The target is an SCP domain-containing protein from Daphnia.

Target sequence: MRNQSSKRVSFAEKRDDSNFEGQSEAHDKQLTSNDEEDRQFNTFSQQCLQAHNYYRRKHGVASLWHKIENWANTLAARNTFVHSGTQGYGENIYASTSTSVTGRDPVDLFYAEIKYYNYDAPGFSKATGHFTQVVWKSSKSIGVGVAKGRYGTTFVVVNYYPPGNYKGQFSANVPRPR

Starting minibinder: MSKELTVSEFLDILETSNIENPDIPEYLKRLYRQAKKEFASSSVPYEDIKLVLNDDGSFSFLLTRYRKKRRR

In silico complex, binder last:
Amino acid sequence: MRNQSSKRVSFAEKRDDSNFEGQSEAHDKQLTSNDEEDRQFNTFSQQCLQAHNYYRRKHGVASLWHKIENWANTLAARNTFVHSGTQGYGENIYASTSTSVTGRDPVDLFYAEIKYYNYDAPGFSKATGHFTQVVWKSSKSIGVGVAKGRYGTTFVVVNYYPPGNYKGQFSANVPRPR
Amino acid sequence: MSKELTVSEFLDILETSNIENPDIPEYLKRLYRQAKKEFASSSVPYEDIKLVLNDDGSFSFLLTRYRKKRRR
């Protein structure tokens, strides 16, 4: 009952307003309207990107940049825990029942799989696939989507382009950390 | 901090928790079953859904994409 409409406006309400830098200038004049929700949405995606790039730097791979606009948000709004069927992108999906999910939280869980990765036998394994996509050298851009689901769940979809986790390409794309 | 769960541990926690709304455990089980159904019906080997118990007692669910190189 506590999650009824009287709780504060969720960032999902403002997700449709993604390009506030340029387009969301409707409230760009000094961040006076809904700017706290807009800031939190931008903060989530930025945190997710920054967490990726923090870990990628530890592996000596180039930073990612945002390019895949709105698609990951569309996927997260579906509130389903299955892969999208979207061709041409890598994809990590996260859902959580936590009431406080930051953009770093999914990436920390993805990267924690590093402890299971065997660099002497590189390849896909059921325990490491999120980690290997996070640090996949040839991936250049991401899209980050986040949406609230039922009972306070948070769904996060991260798409990567070019996609990672290709059979036979792990040794070239998943270097050891420095 | 966070702990990866087996499906048995996940179900046990849901069964023994004091969640007042019975729809919540059923919803969480449905999320798990959605991912499991995708594995059973897919020709792409997604090896595992990952279940995590977070430090605050909440759950996280992770799914990633594996790509076999197919040439024909």

All structures and outcomes here are computed predictions, untested by experiment.

## Positions 23 and 58

Should D23W with S58Y leave predicted binding intact or change it? In the starting design, the first template, Asp23 on helix 2 grazes target Tyr151, and Ser58 on strand 2 rests against target Thr97 and Ser98.

Predicted binding worsens. Tyr58 keeps the serine's partners, but Trp23 finds none, and binder Ile24 and Tyr27 lose target Tyr151. The added bulk may unsettle the helix.

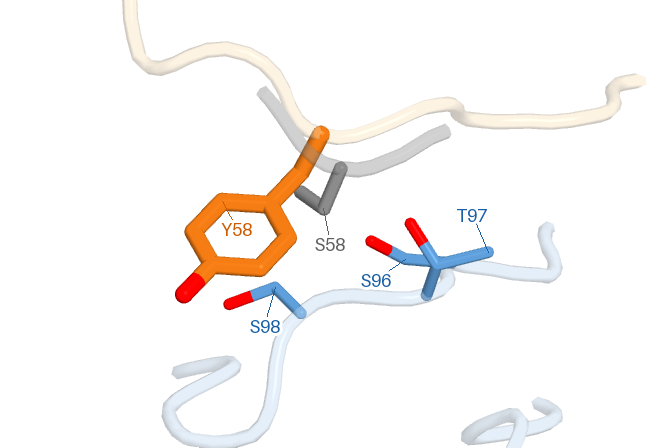
S58Y beside target Ser96, Thr97 and Ser98, with the old side chain gray, the new one orange and target residues blue. Here and below, any dashes link polar atoms that lie close in one sampled model; the discussion ignores those that don't recur across predictions.

## Positions 59, 61 and 62

Would modelled binding suffer with F59Y, F61I and L62Q, all on strand 2? Phe59 and Phe61 pair through their backbones with target Thr97 and Ala95. Phe61 also touches target Phe81, while Leu62 meets target Leu109, Phe110 and His130.

Yes, predicted binding suffers greatly. Backbone pairing loosens, Ile61 only brushes Ala95, and Gln62 keeps just Leu109. A polar amide probably suits this greasy patch poorly, though any of the changes could contribute.

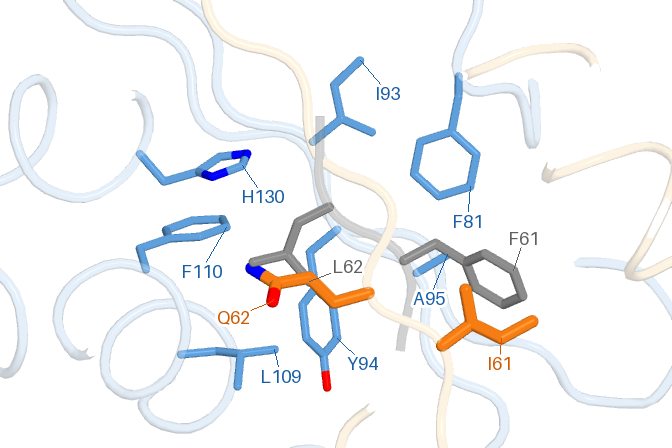
L62Q and F61I near target Phe81, Ala95, Leu109, Phe110 and His130.

## Positions 62 and 65

How would L62T and R65H alter the predicted interaction? Leu62 covers that same patch. Arg65, further along the strand, forms a salt bridge with target Glu91 and hydrogen bonds to the backbone of target Thr86 and Tyr89.

They weaken it in the model. Thr62 keeps the leucine's partners and adds a hydrogen bond to His130. His65 loses the salt bridge and both those bonds, plausibly because it is shorter and mostly uncharged.

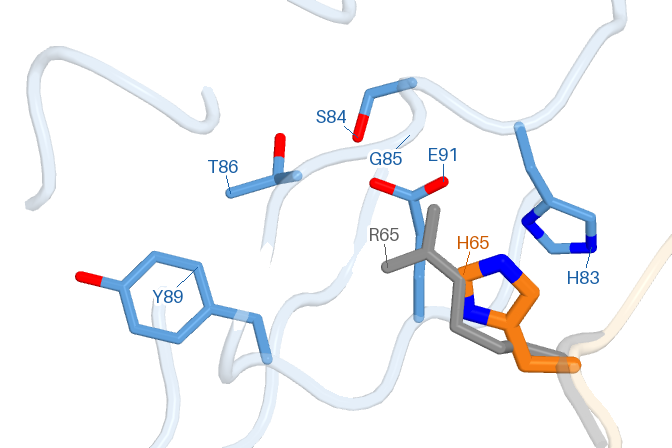
R65H among target His83, Thr86, Tyr89 and Glu91.

## Positions 24, 67 and 70

Would you agree that the I24L, R67H, R70D variant is a better predicted binder than the template? Helical Ile24 touches target Tyr151. In the tail, Arg67 bonds to the backbone of target Tyr89 and lies against target Pro163 and Tyr166, while Arg70 has no stable partner.

Agreed, it is predicted to bind better and becomes the template. Leu24 adds target Thr97, and binder Asn21 and Asp23 settle against Tyr151. His67 gives up Tyr89 but keeps its backbone pairing with target Asn165 and Lys167; Asp70 holds no steady contact. A better seated helix may explain the gain, but no change is tested alone.

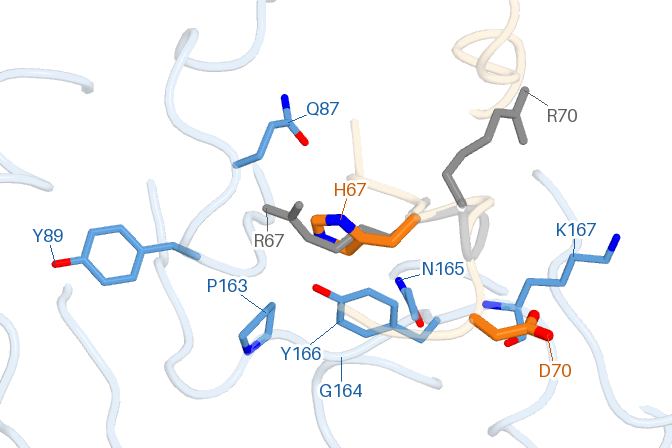
R67H and R70D near target Tyr89, Pro163, Asn165, Tyr166 and Lys167.

## Positions 27 and 39

Should we expect Y27F and F39L, both on helix 2, to affect binding? Tyr27 leans on target Arg150, Tyr151 and Thr153, while Phe39 has no lasting target contact.

Yes, predicted binding improves, and this variant is the new template. Phe27 trades Thr153 for target Asn79, and binder Leu31 gains target Thr80. Dropping the hydroxyl may let the ring settle better, although Leu39, still off the interface, could act through the binder's fold.

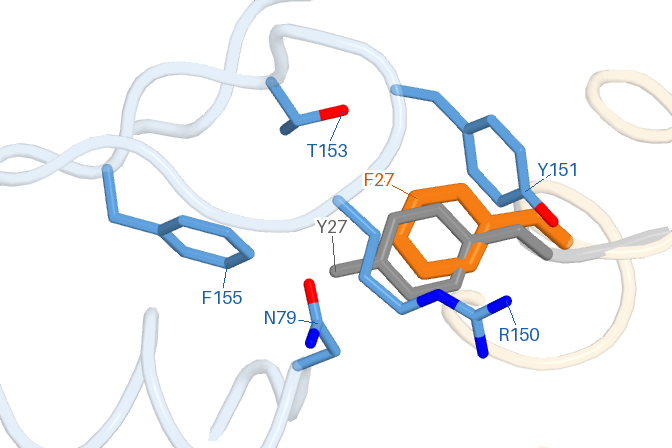
Y27F beside target Asn79, Arg150, Tyr151 and Thr153.

## Positions 59 and 61

If F59Y and F61I are made with Leu62 retained, does modelled binding suffer? Both phenylalanines pair with the target's strand, and Phe61 touches target Phe81.

Yes, the predicted loss is large. Both new residues keep these contacts, but binder Ile49 loses Phe81, and binder Asn21 and Tyr46 lose target Tyr151 and Phe124. The cause may be disturbed packing around the strand.

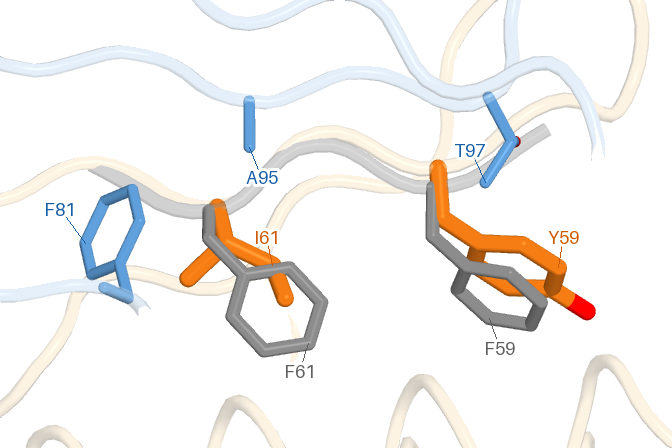
F59Y and F61I beside target Phe81, Ala95 and Thr97.

## Positions 50, 52 and 60

What would K50P, V52F and S60V do to the predicted interaction? On strand 1, Lys50 forms a salt bridge with target Glu113 and Val52 touches target Leu109. On strand 2, Ser60 hydrogen bonds to target Ser96.

They weaken it in the model. Pro50 meets target His130, Phe52 keeps Leu109, and Val60 touches target Tyr94 and Leu109. Both polar links vanish, as does binder Asp48's salt bridge to target Lys126. The new packing apparently cannot compensate, and proline may distort the strand.

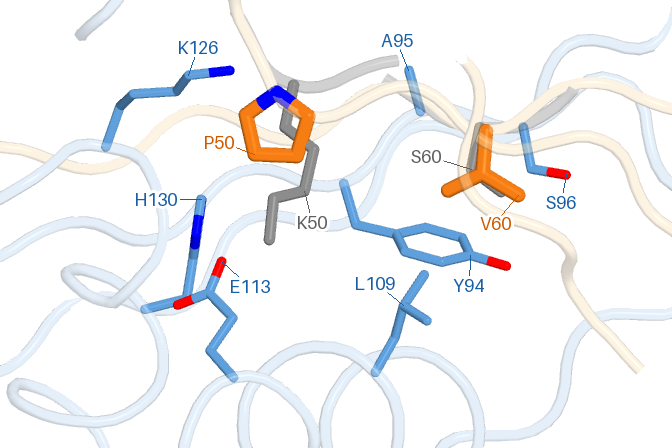
S60V and K50P near target Tyr94, Ser96, Leu109, Glu113 and His130.

## Positions 61 and 72

Is it fair to claim that F61I with R72Q beats the template in predicted binding? Phe61 contacts target Phe81 and Ala95, while terminal Arg72 has no steady partner.

No, it is predicted to bind far worse. Ile61 keeps both contacts and Gln72 stays free, but binder Ile49 again loses Phe81, and binder Asp48 loses target Lys126. Suspicion falls on Ile61, which may support neighbouring residues less well than the ring does.

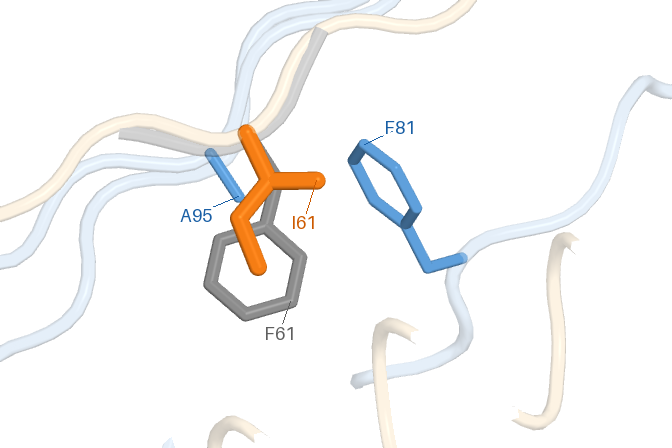
F61I beside target Phe81 and Ala95.

## Positions 23, 48 and 63

Should D23S, D48P and L63M leave modelled binding as it is? Asp23 touches target Tyr151, loop residue Asp48 pairs with target Lys126, and Leu63 on strand 2 nestles against target Phe81, His83 and Ile93.

No, predicted binding declines. Ser23 and Met63 keep the old partners, with Met63 adding target Val82, but Pro48 merely skims Lys126. The lost salt bridge is a plausible cause.

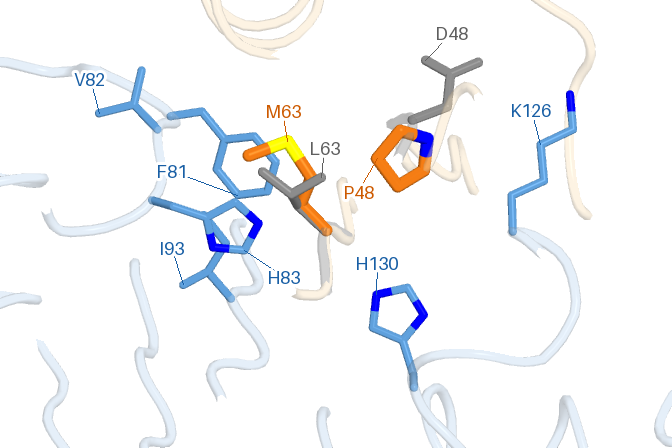
L63M and D48P near target Phe81, Val82, His83, Ile93 and Lys126.

## Positions 2, 38 and 68

Would S2Y, E38A and K68I harm predicted binding? Ser2, near the N-terminus, grazes target Leu109, helical Glu38 rests on target Val82, and Lys68 in the tail brushes target Lys167.

Yes, modelled binding falls sharply. Tyr2 lies against target Leu109 and Ala112, while binder Val52 loses Leu109. Ala38 no longer reaches Val82, and Ile68 remains marginal. Tyrosine may displace a useful contact, though these shifts hardly explain so large a drop.

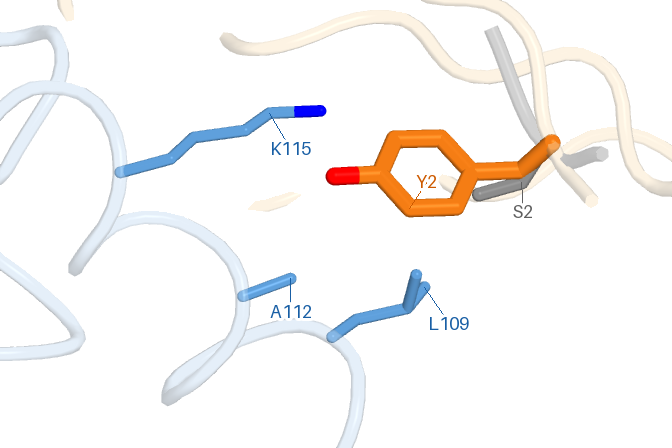
S2Y beside target Leu109, Ala112 and Lys115.

## Positions 27, 56 and 59

How would F27W, D56N and F59M affect the modelled interaction? Phe27 meets target Asn79, Arg150 and Tyr151, loop residue Asp56 hydrogen bonds to target Ser98, and Phe59 pairs with target Thr97.

They are predicted to weaken it greatly. Met59 preserves the pairing, but Asn56 loses its bond and Trp27 has no stable partner. Binder residues 21, 23 and 24 all leave Tyr151, suggesting that tryptophan is too large here.

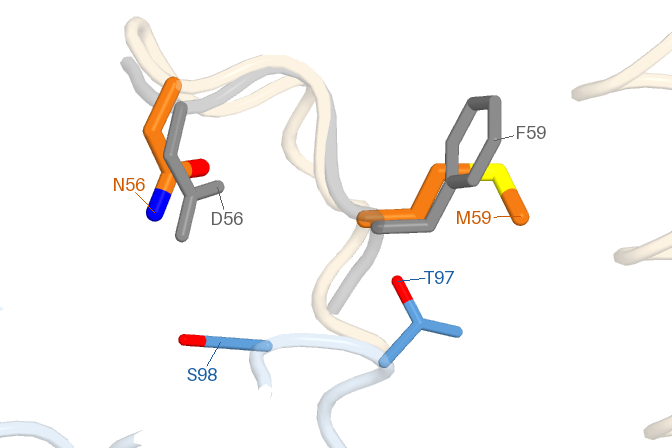
F59M and D56N beside target Thr97 and Ser98.

## Positions 21, 27 and 70

Would you agree that N21Y, F27V and D70W make a better predicted binder? Loop residue Asn21 and helical Phe27 share target Tyr151, while Asp70 skims target Tyr166 and Gln169.

No, predicted binding is much poorer. Tyr21 finds no partner, Val27 touches only target Thr153, and Trp70 meets target Gly168. Binder Glu26 picks up Tyr151, but Asp23 and Leu24 lose it. Valine is probably too small to replace the ring.

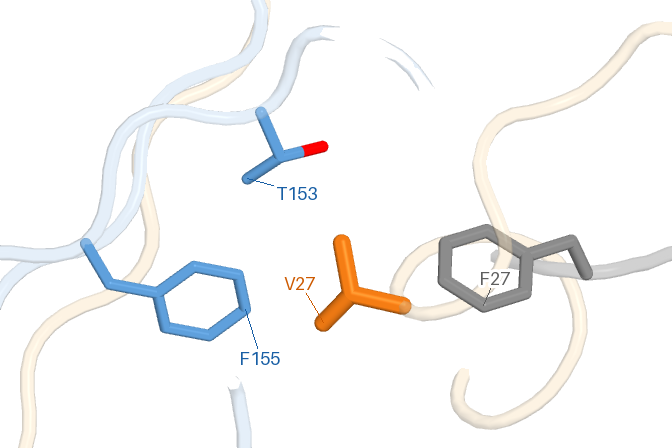
F27V near target Thr153 and Phe155, with the old binder laid onto the new pose.

## Positions 11 and 61

Should L11F with F61I preserve predicted binding? Leu11 on helix 1 has no steady target contact, while Phe61 meets target Phe81 and Ala95.

No, it worsens in the model. Phe11 stays off the target and Ile61 keeps both partners, yet binder Ile49 loses Phe81, as in every F61I variant. That recurrence points to isoleucine, a β-branched residue, as a poor substitute for the ring.

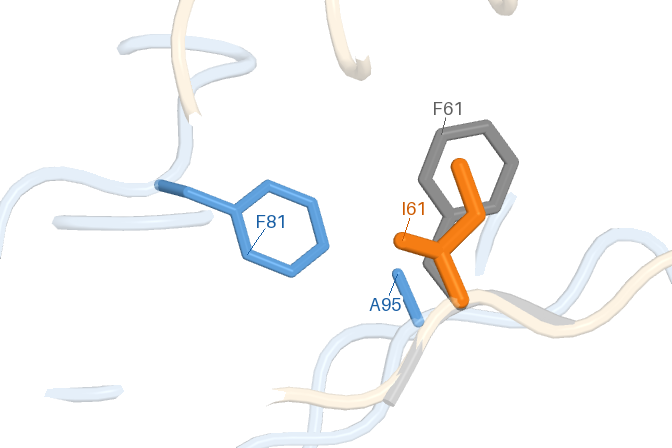
F61I with target Phe81 and Ala95.

## Positions 31, 60 and 63

If L31Y, S60T and L63Q are made, does modelled binding suffer? Helical Leu31 sits against target Thr80, Phe81 and Phe155, Ser60 bonds to target Ser96, and Leu63 touches target Phe81, His83 and Ile93.

Yes, the predicted loss is severe, and the binder shifts position. Thr60 keeps its bond, but Tyr31 has no steady contact and Gln63 loses its side-chain contact with Ile93. Both leucine sites probably favor nonpolar side chains of moderate size.

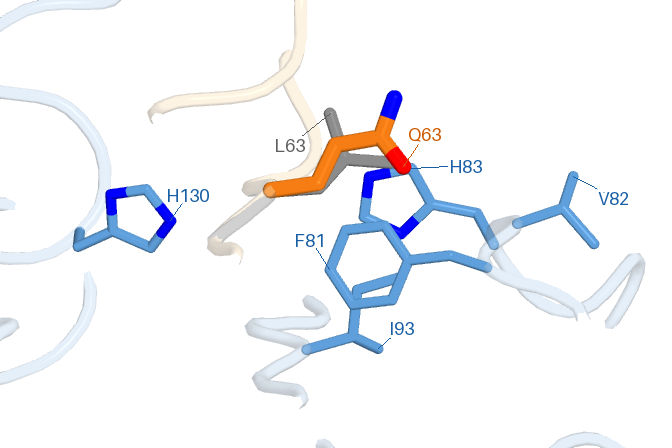
L63Q among target Phe81, Val82, His83, Ile93 and His130.

## Positions 34 and 64

How would Q34V and T64W change the predicted interaction? Helical Gln34 touches target Thr80 and bonds to the backbone of target Phe81. Thr64 on strand 2 hydrogen bonds to target Asn92, Gly129 and Asn165 and touches target Phe124.

They weaken it greatly in the model. Val34 only grazes the target. Trp64 reaches target Lys126 but loses those three bonds and Phe124, while binder Asp48 loses its salt bridge. The site seems to suit a small hydroxyl-bearing residue.

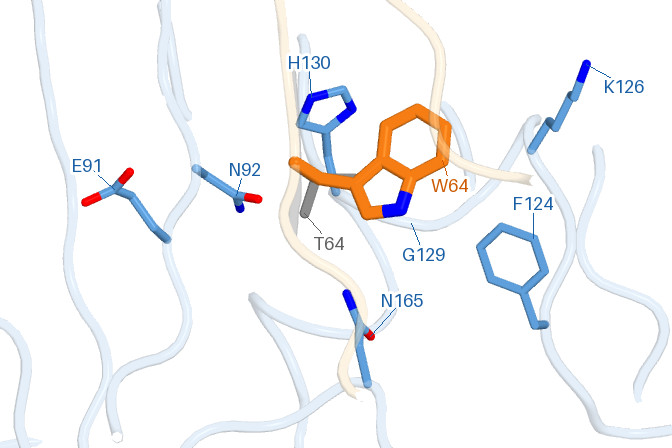
T64W among target Asn92, Phe124, Lys126, Gly129, His130 and Asn165.

## What the target wants

The best design carries I24L, Y27F, F39L, R67H and R70D, and is predicted to bind far better than the start.

Final sequence: MSKELTVSEFLDILETSNIENPDLPEFLKRLYRQAKKELASSSVPYEDIKLVLNDDGSFSFLLTRYHKKDRR

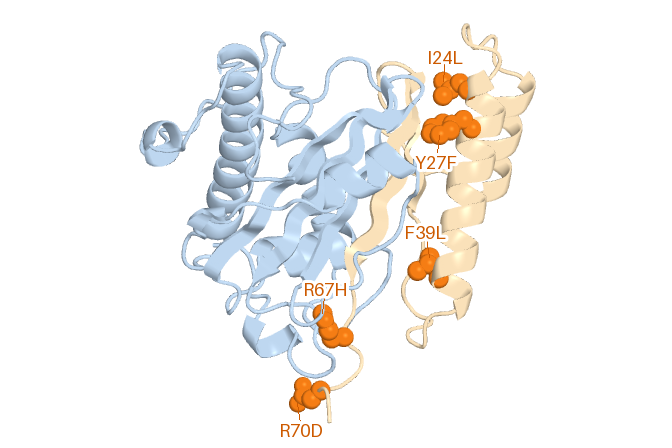
The final complex, with the target pale blue, the binder pale orange and changed side chains as orange spheres.

Changes always come in groups, so individual preferences are inferences. The predictions favor a binder strand, residues 59 to 65, paired along target Glu91 to Thr97. It carries an aromatic ring at 61 against target Phe81, leucines at 62 and 63 for nonpolar patches, a small hydrogen-bonding threonine at 64, and arginine at 65 for target Glu91. Binder Asp48 and Lys50 supply complementary charges for target Lys126 and Glu113.

On helix 2, the predictions favor Leu24 and Phe27 around target Tyr151, and Leu31 against target Phe81 and Phe155. They disfavor isoleucine at 61, tryptophan or valine at 27, extra bulk at 31 or 64, glutamine at 62 or 63, and prolines in place of the salt-bridging residues.